Fitting a nanobody to the helix and loops of a bacterial ester cyclase

The site on this bacterial ester cyclase posed a problem of mixed chemistry. A stretch of helix offered methionine and phenylalanine side chains, while the surrounding loops were rich in glycine and proline, with a few polar and acidic residues among them. A binder had to cover nonpolar surface without burying polar groups that had no partner. The structures and binding effects described here were all predicted by computation, and none was measured in the laboratory.

Target sequence: MSTEENKALARRFRETMDEGHGAGMEEFVAPQVVMNFPGVPPLSRDQVKELVVAFYSAFPDLRQIFNDQIAEGEKVVSRVSFCGTHKGDFQGVPPTGKKVEFEAVLIDRFEDGKIVEHWSSLDMFGLMQQLGAIPAAE

Starting nanobody sequence: QVQLQESGGGLVQPGGSLRLSCAASGSITIIFAMGWYRQAPGKQREPVAISLPGDNLMYAEPVKGRFTISRDNAQNKVYLQMNSLKPEDTAVYYCWLILSDDPDASWGQGTQVTVSS

Predicted structure:
């Protein structure tokens, strides 16, 4: 697959997650995928799907906005803003009604049109600060 | 008005351990969240460890696996067990809390932790 095809797949994947609240992940993500997040052991596709569904349950209008996208070889790097409204329980925080915007850097490695490895970093402390669950940065 | 008092700071060698304590007193209703921030010289105050409802805990990446937050809801206390301390952990450590009925955080005065040979 070309770098442009992989960039398009990464965009379609994120858009599909927004539209289906996590449904359809299997179209884009290989069953043997290795999903990497800071400070935790790698997660399986099913484990990540549970987290994604929980995010959309807490933020039903969550959308991913692409700020930048770079591809080389099998890898696509996307810098994305998540925007949504806190309308469900999230990490023990009851719904606040607050609008949030937080950034992530996402790296997807493709084989045969499917994601086989993933790395991402999300600004979770920034999100919790926006919800008022922890003090704002000074 | 809520008052917070930190204790347990001090000077320790690299690889050592300290246990910070924070006691809340005053007009305490229901504590929603408690935790620790730190501020190193010349840097912004940053989160270290957070205790949220339902035993949901969050740690800053540099301290994961080394620090453990715990909370005593009956005594309105929060603790930070700090193991395998590094010179980079040198900072003033601030306790904070947020009450369920008040969006504004209350802060302690801070306790100095110095990690130095």
């Amino acid at each position: 697959m070309s770098t442009e095809e992989n960039k398009a797949l990464a965009r379609r994947f994120r858009e599909t997650m927004d539209e289906g609240h996590g449904a359809g992940m299997e179209e884009f993500v290989a069953p043997q995928v290795v999903m990497n997040f800071p400070g935790v052991p790698p997660l399986s596709r099913d484990q990540v799907k549970e987290l994604v569904v929980a995010f959309y349950s807490a933020f039903p209008d969550l959308r991913q906005i692409f700020n930048d996208q770079i591809a080389e070889g099998e890898k696509v790097v996307s810098r994305v803003s998540f925007c949504g409204t806190h309308k469900g329980d999230f990490q023990g925080v009851p719904p606040t009604g607050k609008k949030v915007e937080f950034e992530a850097v996402l790296i997807d490695r493709f084989e045969d049109g499917k994601i086989v490895e993933h790395w991402s970093s999300l600004d979770m402390f920034g999100l919790m600060q926006q919800l008022g669950a922890i003090p704002a940065a000074e | 008005q809520v008052q917070l008092q930190e204790s347990g700071g001090g000077l320790v060698q690299p690889g050592g351990s300290l246990r910070l304590s924070c006691a809340a007193s005053g007009s305490i209703t229901i504590i929603f969240a408690m935790g620790w921030y730190r501020q190193a010289p010349g840097k912004q105050r940053e989160p270290v460890a957070i205790s949220l409802p339902g035993d949901n805990l969050m740690y800053a990446e540099p301290v994961k696996g080394r620090f453990t937050i715990s909370r005593d809801n009956a005594q309105n206390k929060v603790y930070l067990q700090m193991n395998s301390l590094k010179p980079e952990d040198t900072a003033v450590y601030y306790c904070w809390l947020i009450l369920s009925d008040d969006p504004d955080a209350s802060w302690g005065q801070g306790t100095q932790v110095t990690v130095s040979s």

Residues are numbered sequentially along each chain, without an antibody numbering scheme.

In the starting model, the nanobody's Pro47, Ile50, Leu52, Met58 and Ala60 covered the target helix around Met124, Phe125 and Met128. Its Trp96, Ile98, Ala105 and Trp107 gathered around the target's Ile134 and Pro135, and its Phe32 rested on Val93, Pro94 and Ala133. From the framework, Tyr37 hydrogen bonded to the target's Gln129 and Pro135 backbone, and Lys64 to the Pro38 backbone. This sequence was the current lead at the outset, and each design was made from, and compared with, the lead of the moment.

The first design combined L52M, M58K and Y59M in CDR2, and the model estimated that they greatly diminished binding. The nanobody's Leu52 had lain against the target's Met128, its Met58 across Met124, Phe125 and Met128, and its Tyr59 at the edge of Phe125. The variant could not be placed reliably. A lysine charge on that greasy helix was a plausible cause, though the three substitutions could not be separated.

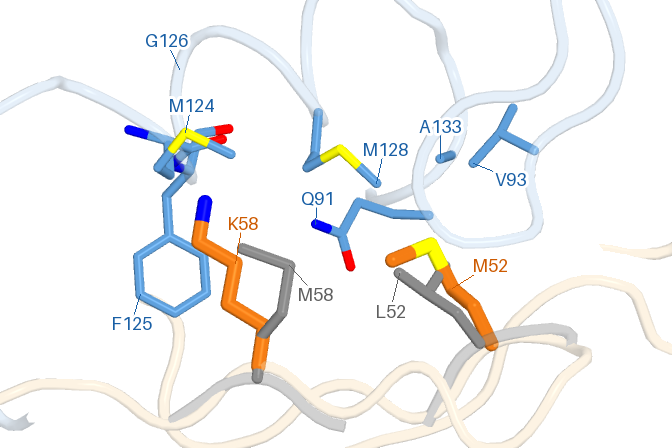
M58K and L52M laid onto the earlier pose near the target's Met124, Phe125 and Met128, with old side chains gray, new ones orange and target residues blue. Here and below, any dashes link polar atoms that lie close in one sampled model; only those that persist from model to model count as bonds in the text.

With A105W in CDR3, the binder was predicted to be looser than the current lead. Alanine had fitted against the ring of the target's Pro135, and with tryptophan no dependable binding geometry emerged. The indole was probably too bulky for a spot already shared with other nanobody side chains.

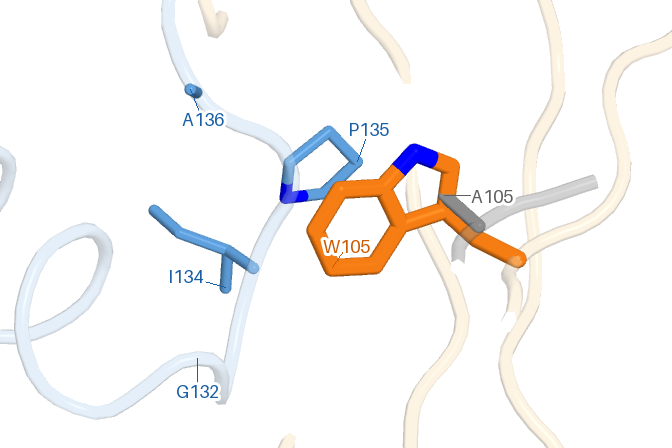
A105W beside the target's Ile134, Pro135 and Ala136.

Next came P53T, W96M and A105I, and in silico affinity declined steeply. The nanobody's Pro53 had grazed the target's Gln91 and Gly92, while Trp96 had covered Ile134 and Pro135, with Ala105 also against that proline. The new complex was too uncertain to interpret. Removing a broad aromatic face and adding a branched side chain may have spoiled the fit around Pro135, but the threonine could also have contributed.

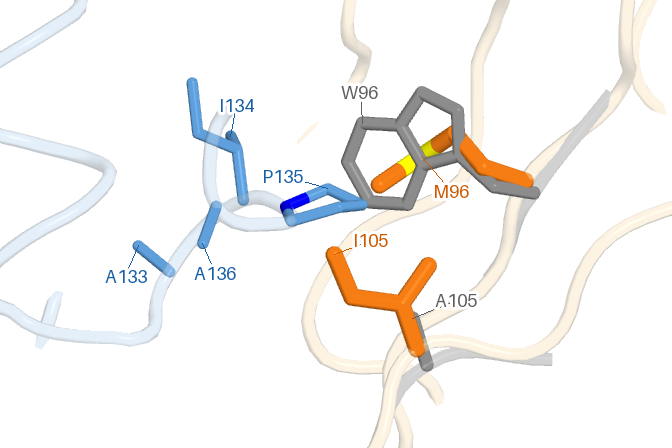
A105I and W96M laid onto the earlier pose around the target's Ile134 and Pro135.

Per the model, binding after P53F alone moved sharply downward. The proline's light touch on the target's Gln91 and Gly92 hardly explained so large a loss, and the variant gave no trustworthy pose. Proline restricts the backbone, so it may have held CDR2 in shape, or there may have been no room for a phenyl ring.

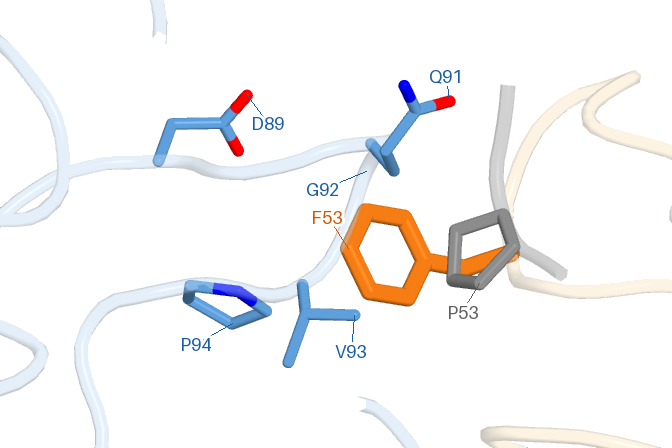
P53F laid onto the earlier pose beside the target's Gln91, Gly92 and Val93.

The model estimated that G54E, one position along, boosted binding. Glycine had made no lasting contact, and glutamate only brushed the target's Gly92, so the contacts did little to explain the gain. Replacing a flexible glycine may have steadied the loop. This design became the current lead.

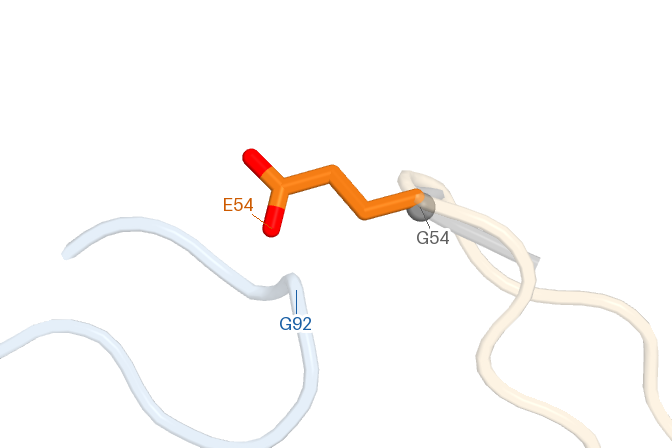
G54E near the target's Gly92.

A design carrying I50V, I98R and P103D was predicted to bind more tightly than that lead. Valine kept isoleucine's contacts with the target's Phe125 and Ile134, and position 103 stayed clear of the target. In CDR3, residue 98 exchanged packing on Ile134 for a hydrogen bond to the backbone of Gly132. Arginine is a long donor, well suited to reaching an exposed carbonyl, although this design did not isolate its effect.

Elsewhere the nanobody's Gln44 met the target's Glu138, while Tyr37 lost its bond to Gln129, Ala60 left Phe125 and Glu61 left Pro38. All three substitutions were carried forward.

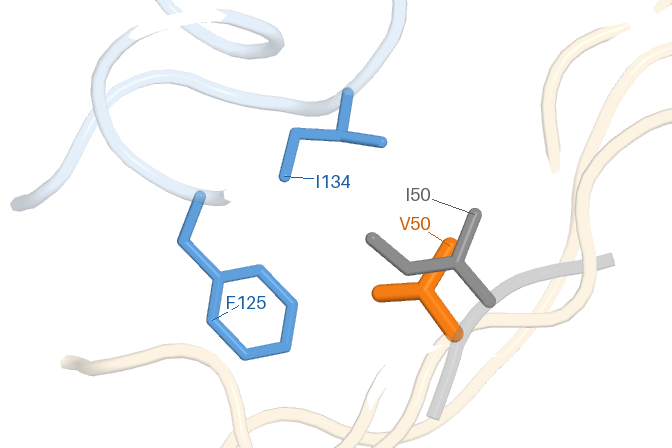
I50V against the target's Phe125 and Ile134.

With M34A, V50I and D103P, affinity in silico was on par with the current lead, which was retained. The restored isoleucine touched the target's Phe125 and Ile134 as valine had, and positions 34 and 103 made no contact before or after. Undoing two of the previous substitutions at no apparent cost pointed to Arg98 as the source of that gain, provided M34A was masking nothing.

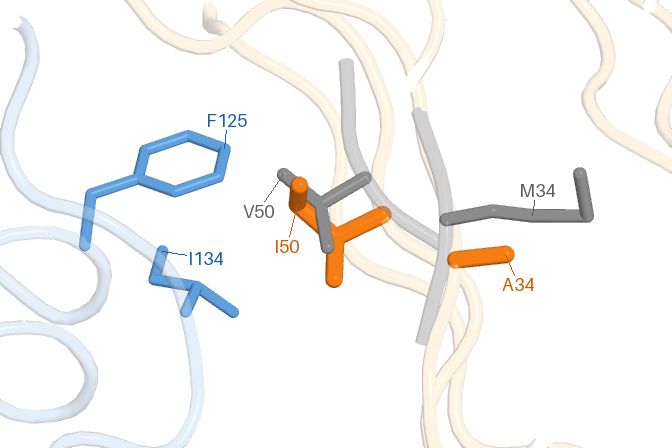
V50I and M34A, with the target's Phe125 and Ile134.

After F32Y, P53T and R98D, modelled binding moved downward. All three positions lost hold of the target: residue 32 left Val93, Pro94 and Ala133, residue 53 left Gly92, on which the proline had by then settled, and residue 98 gave up the Gly132 bond. Aspartate is short and cannot ordinarily donate to a carbonyl, which would explain that last loss but not necessarily the whole decline.

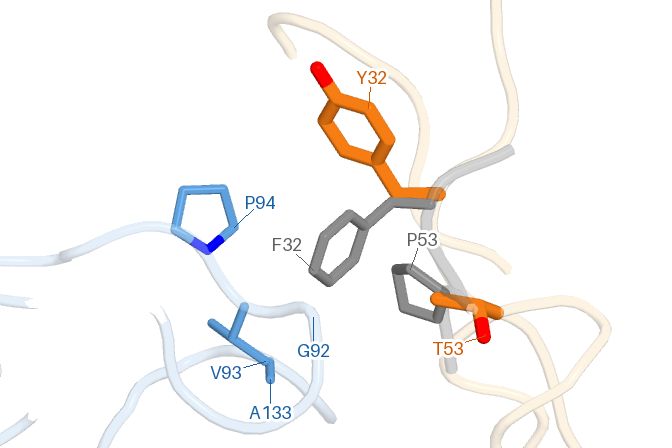
F32Y and P53T near the target's Gly92, Val93, Pro94 and Ala133.

The model estimated that I30S in CDR1 left binding essentially unchanged. Neither isoleucine nor serine engaged the target, so the polarity of this position seemed to matter little. The substitution was not kept.

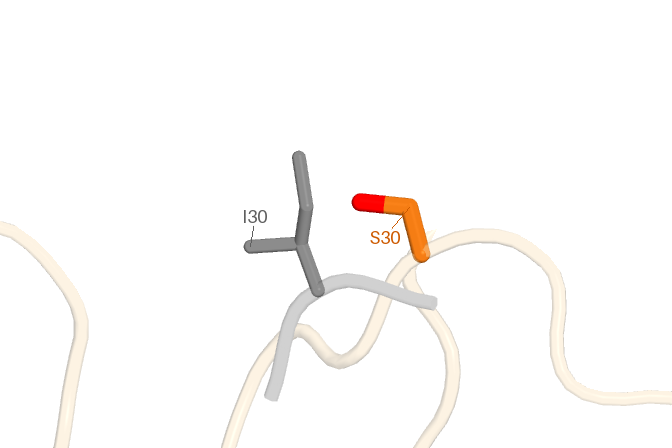
I30S, with no target residue close enough to be drawn.

The combination of F32M, N56G and R98Y gave a binder likely looser than the current lead. Methionine only skimmed the target's Pro94, glycine removed the hydrogen bond that Asn56 had been making to the Gln91 backbone, and tyrosine hovered by Gly132 and Ala133 without bonding. The nanobody's Val50 also slipped off Phe125. Renewed contacts from its Tyr37 to Gln129 and its Ala105 to Pro135 apparently did not make up the difference.

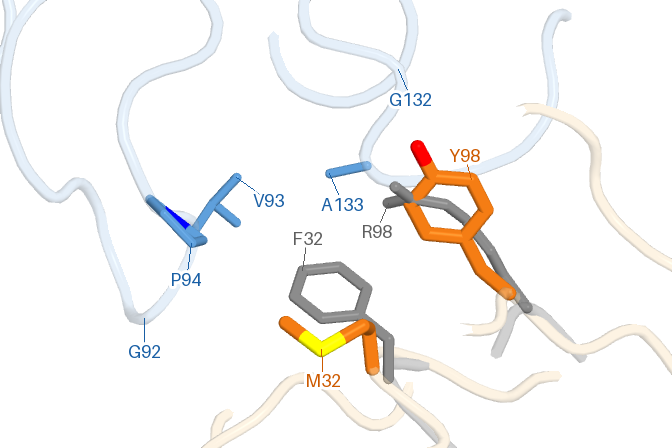
F32M and R98Y near the target's Pro94, Gly132 and Ala133.

In silico, the F32V, V50K and R98Q variant fell far below the current lead in affinity. It altered the ring on the target's Val93, Pro94 and Ala133, the valine on Phe125 and Ile134, and the donor to Gly132, and no convincing complex resulted. Lysine between two hydrophobic target side chains looked especially costly, since it would shed water without gaining a countercharge, but it was not tested alone.

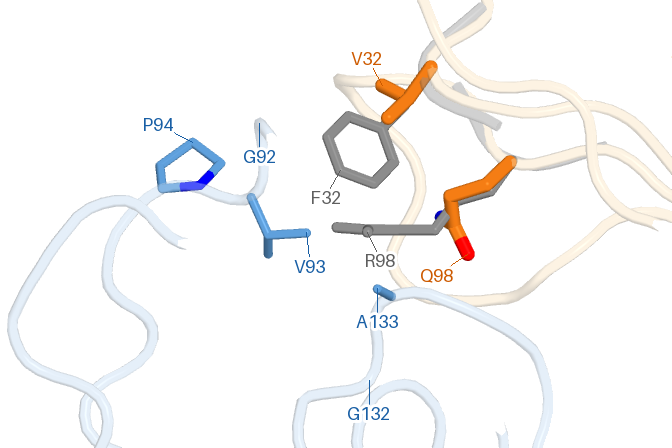
F32V and R98Q laid onto the earlier pose near the target's Val93, Pro94, Gly132 and Ala133.

Per the model, F32K, M34A and R98I moved binding neither up nor down, and the lead stood. Lysine abandoned phenylalanine's contacts, residue 34 remained out of reach, and isoleucine traded the Gly132 bond for packing on the target's Ile134. Meanwhile the nanobody's Tyr37 regained Gln129, Glu61 regained Pro38 and Ala105 regained Pro135. These contacts may have compensated, and evidently neither Phe32 nor Arg98 was indispensable in the model.

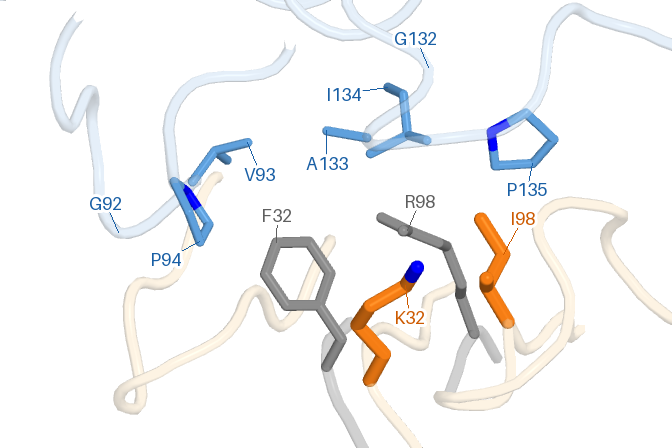
R98I and F32K, with the target's Val93, Pro94, Gly132 and Ile134.

The model estimated that F32M, N56Q and M58Y together diminished binding. Methionine again barely reached the target's Pro94, and the longer glutamine leaned on Gln91 without asparagine's backbone bond. Tyrosine preserved the packing on Met124, Phe125 and Met128 and added a hydrogen bond to Gln91. The losses at 32 and 56 may have outweighed it, leaving tyrosine's own merit unresolved.

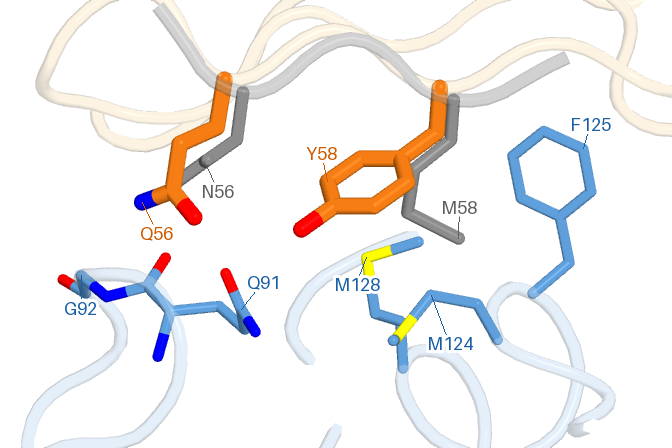
M58Y and N56Q by the target's Gln91, Met124, Phe125 and Met128.

With R98Q on its own, the binder was predicted to be looser than the current lead. The bond to the target's Gly132 gave way to glancing contact with Gly132, Ala133 and Ile134. The nanobody's Phe32 also lost Pro94, although Glu61 picked up Pro38. Shorter and uncharged, glutamine seemed to offer neither a hydrogen bond as dependable as arginine's nor the packing of isoleucine.

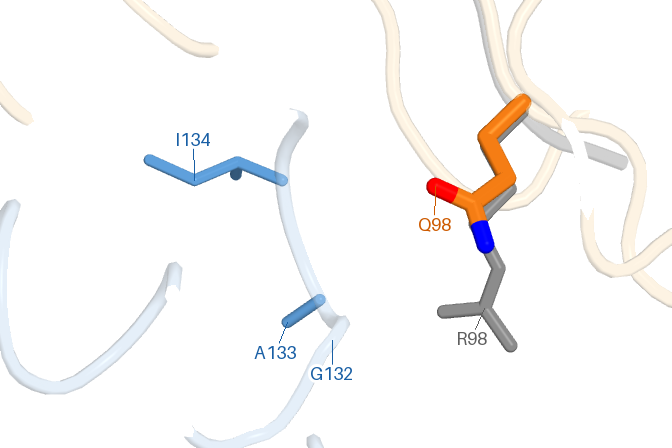
R98Q beside the target's Gly132, Ala133 and Ile134.

For A33S, L57T and S100D, affinity in silico improved over the current lead. In CDR1, alanine had just reached the target's Ala133, whereas serine hydrogen bonded to its backbone. Positions 57 and 100 stayed off the target. The nanobody's Tyr37 recovered its Gln129 bond, Glu61 and Lys64 settled on Pro38 and Gly39, and Gln44 left Glu138. A small hydroxyl satisfying nearby backbone was the most direct explanation, though indirect help from the other substitutions remained possible. All three passed into the new lead.

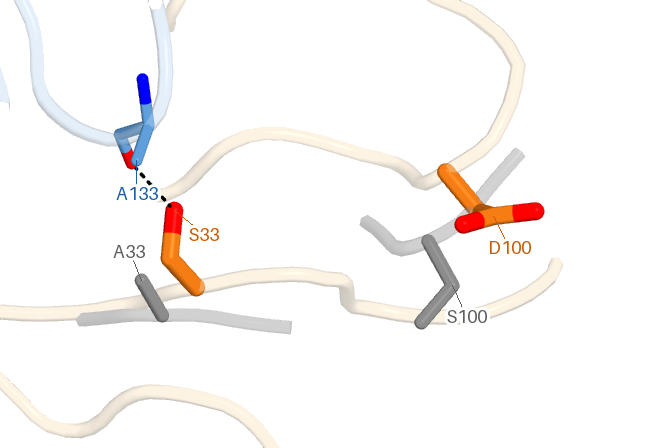
A33S and S100D, with the target's Ala133.

After F32M, E54T and R98Q, modelled binding moved downward. Threonine packed on the target's Gly92 and removed a negative charge that had sat close to Asp89, while the nanobody's Asn56 exchanged packing on Gln91 for a hydrogen bond. Glutamine kept the Gly132 bond this time, so that bond alone did not ensure a good result. Methionine held Pro94 but lost Val93 and Ala133, which may have contributed to the decline.

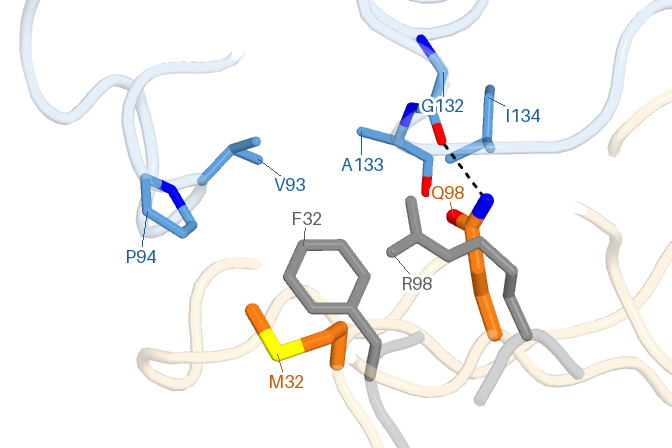
F32M and R98Q near the target's Val93, Pro94, Gly132 and Ala133.

The model estimated that T29S did not appreciably change binding. Neither side chain at this CDR1 position reached the target, so the missing methyl group had little to disturb. The current lead stayed in place.

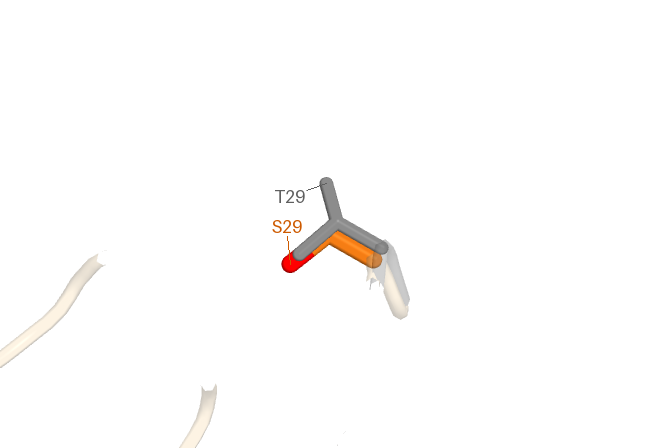
T29S, with no target residue near enough to be shown.

The best design overall therefore carried A33S, I50V, G54E, L57T, I98R, S100D and P103D. It was predicted to bind far better than the starting nanobody, with moderate confidence in the modelled interface.

Final nanobody sequence: QVQLQESGGGLVQPGGSLRLSCAASGSITIIFSMGWYRQAPGKQREPVAVSLPEDNTMYAEPVKGRFTISRDNAQNKVYLQMNSLKPEDTAVYYCWLRLDDDDDASWGQGTQVTVSS

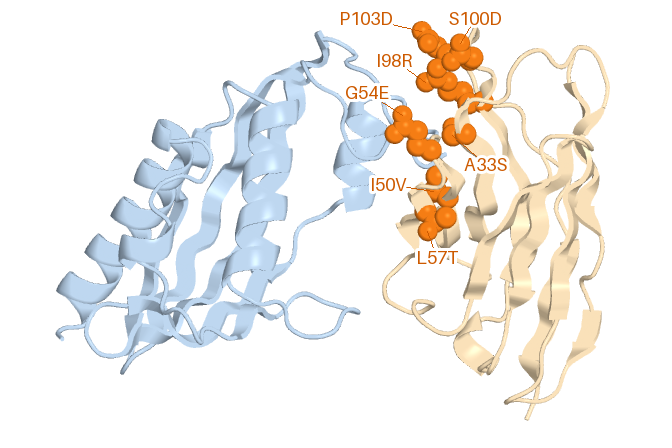
The whole final complex, with the target pale blue, the nanobody pale orange and side chains that differ from the start as orange spheres.

The predictions favored a hydrophobic core with hydrogen bonds to the target's loop backbone around it. Against the target's Met124, Phe125, Met128 and Ile134, that meant nonpolar nanobody residues: Pro47, Met58, and valine or isoleucine at 50. Around the target's Pro135, the preferred set was Tyr37, Trp96, Trp107 and a small Ala105. The best design reached the backbone of the target's Ala133, Gln91, Pro38 and Gly132 with Ser33, Asn56, Lys64 and Arg98, respectively. Phe32 gave the fullest cover of the target's Val93 and Pro94, although lysine there was tolerated alongside Ile98 and Ala34. Proline was favored at 53, and glutamate over glycine at 54 despite the target's nearby Asp89, while serine at 29 or 30 made little difference.

The clearest things to avoid, each predicted to weaken binding on its own, were phenylalanine at 53, tryptophan at 105 and glutamine in place of Arg98. Lysine at 50 or 58 and the loss of Trp96 also looked unfavorable, though they were seen only in combination with other substitutions.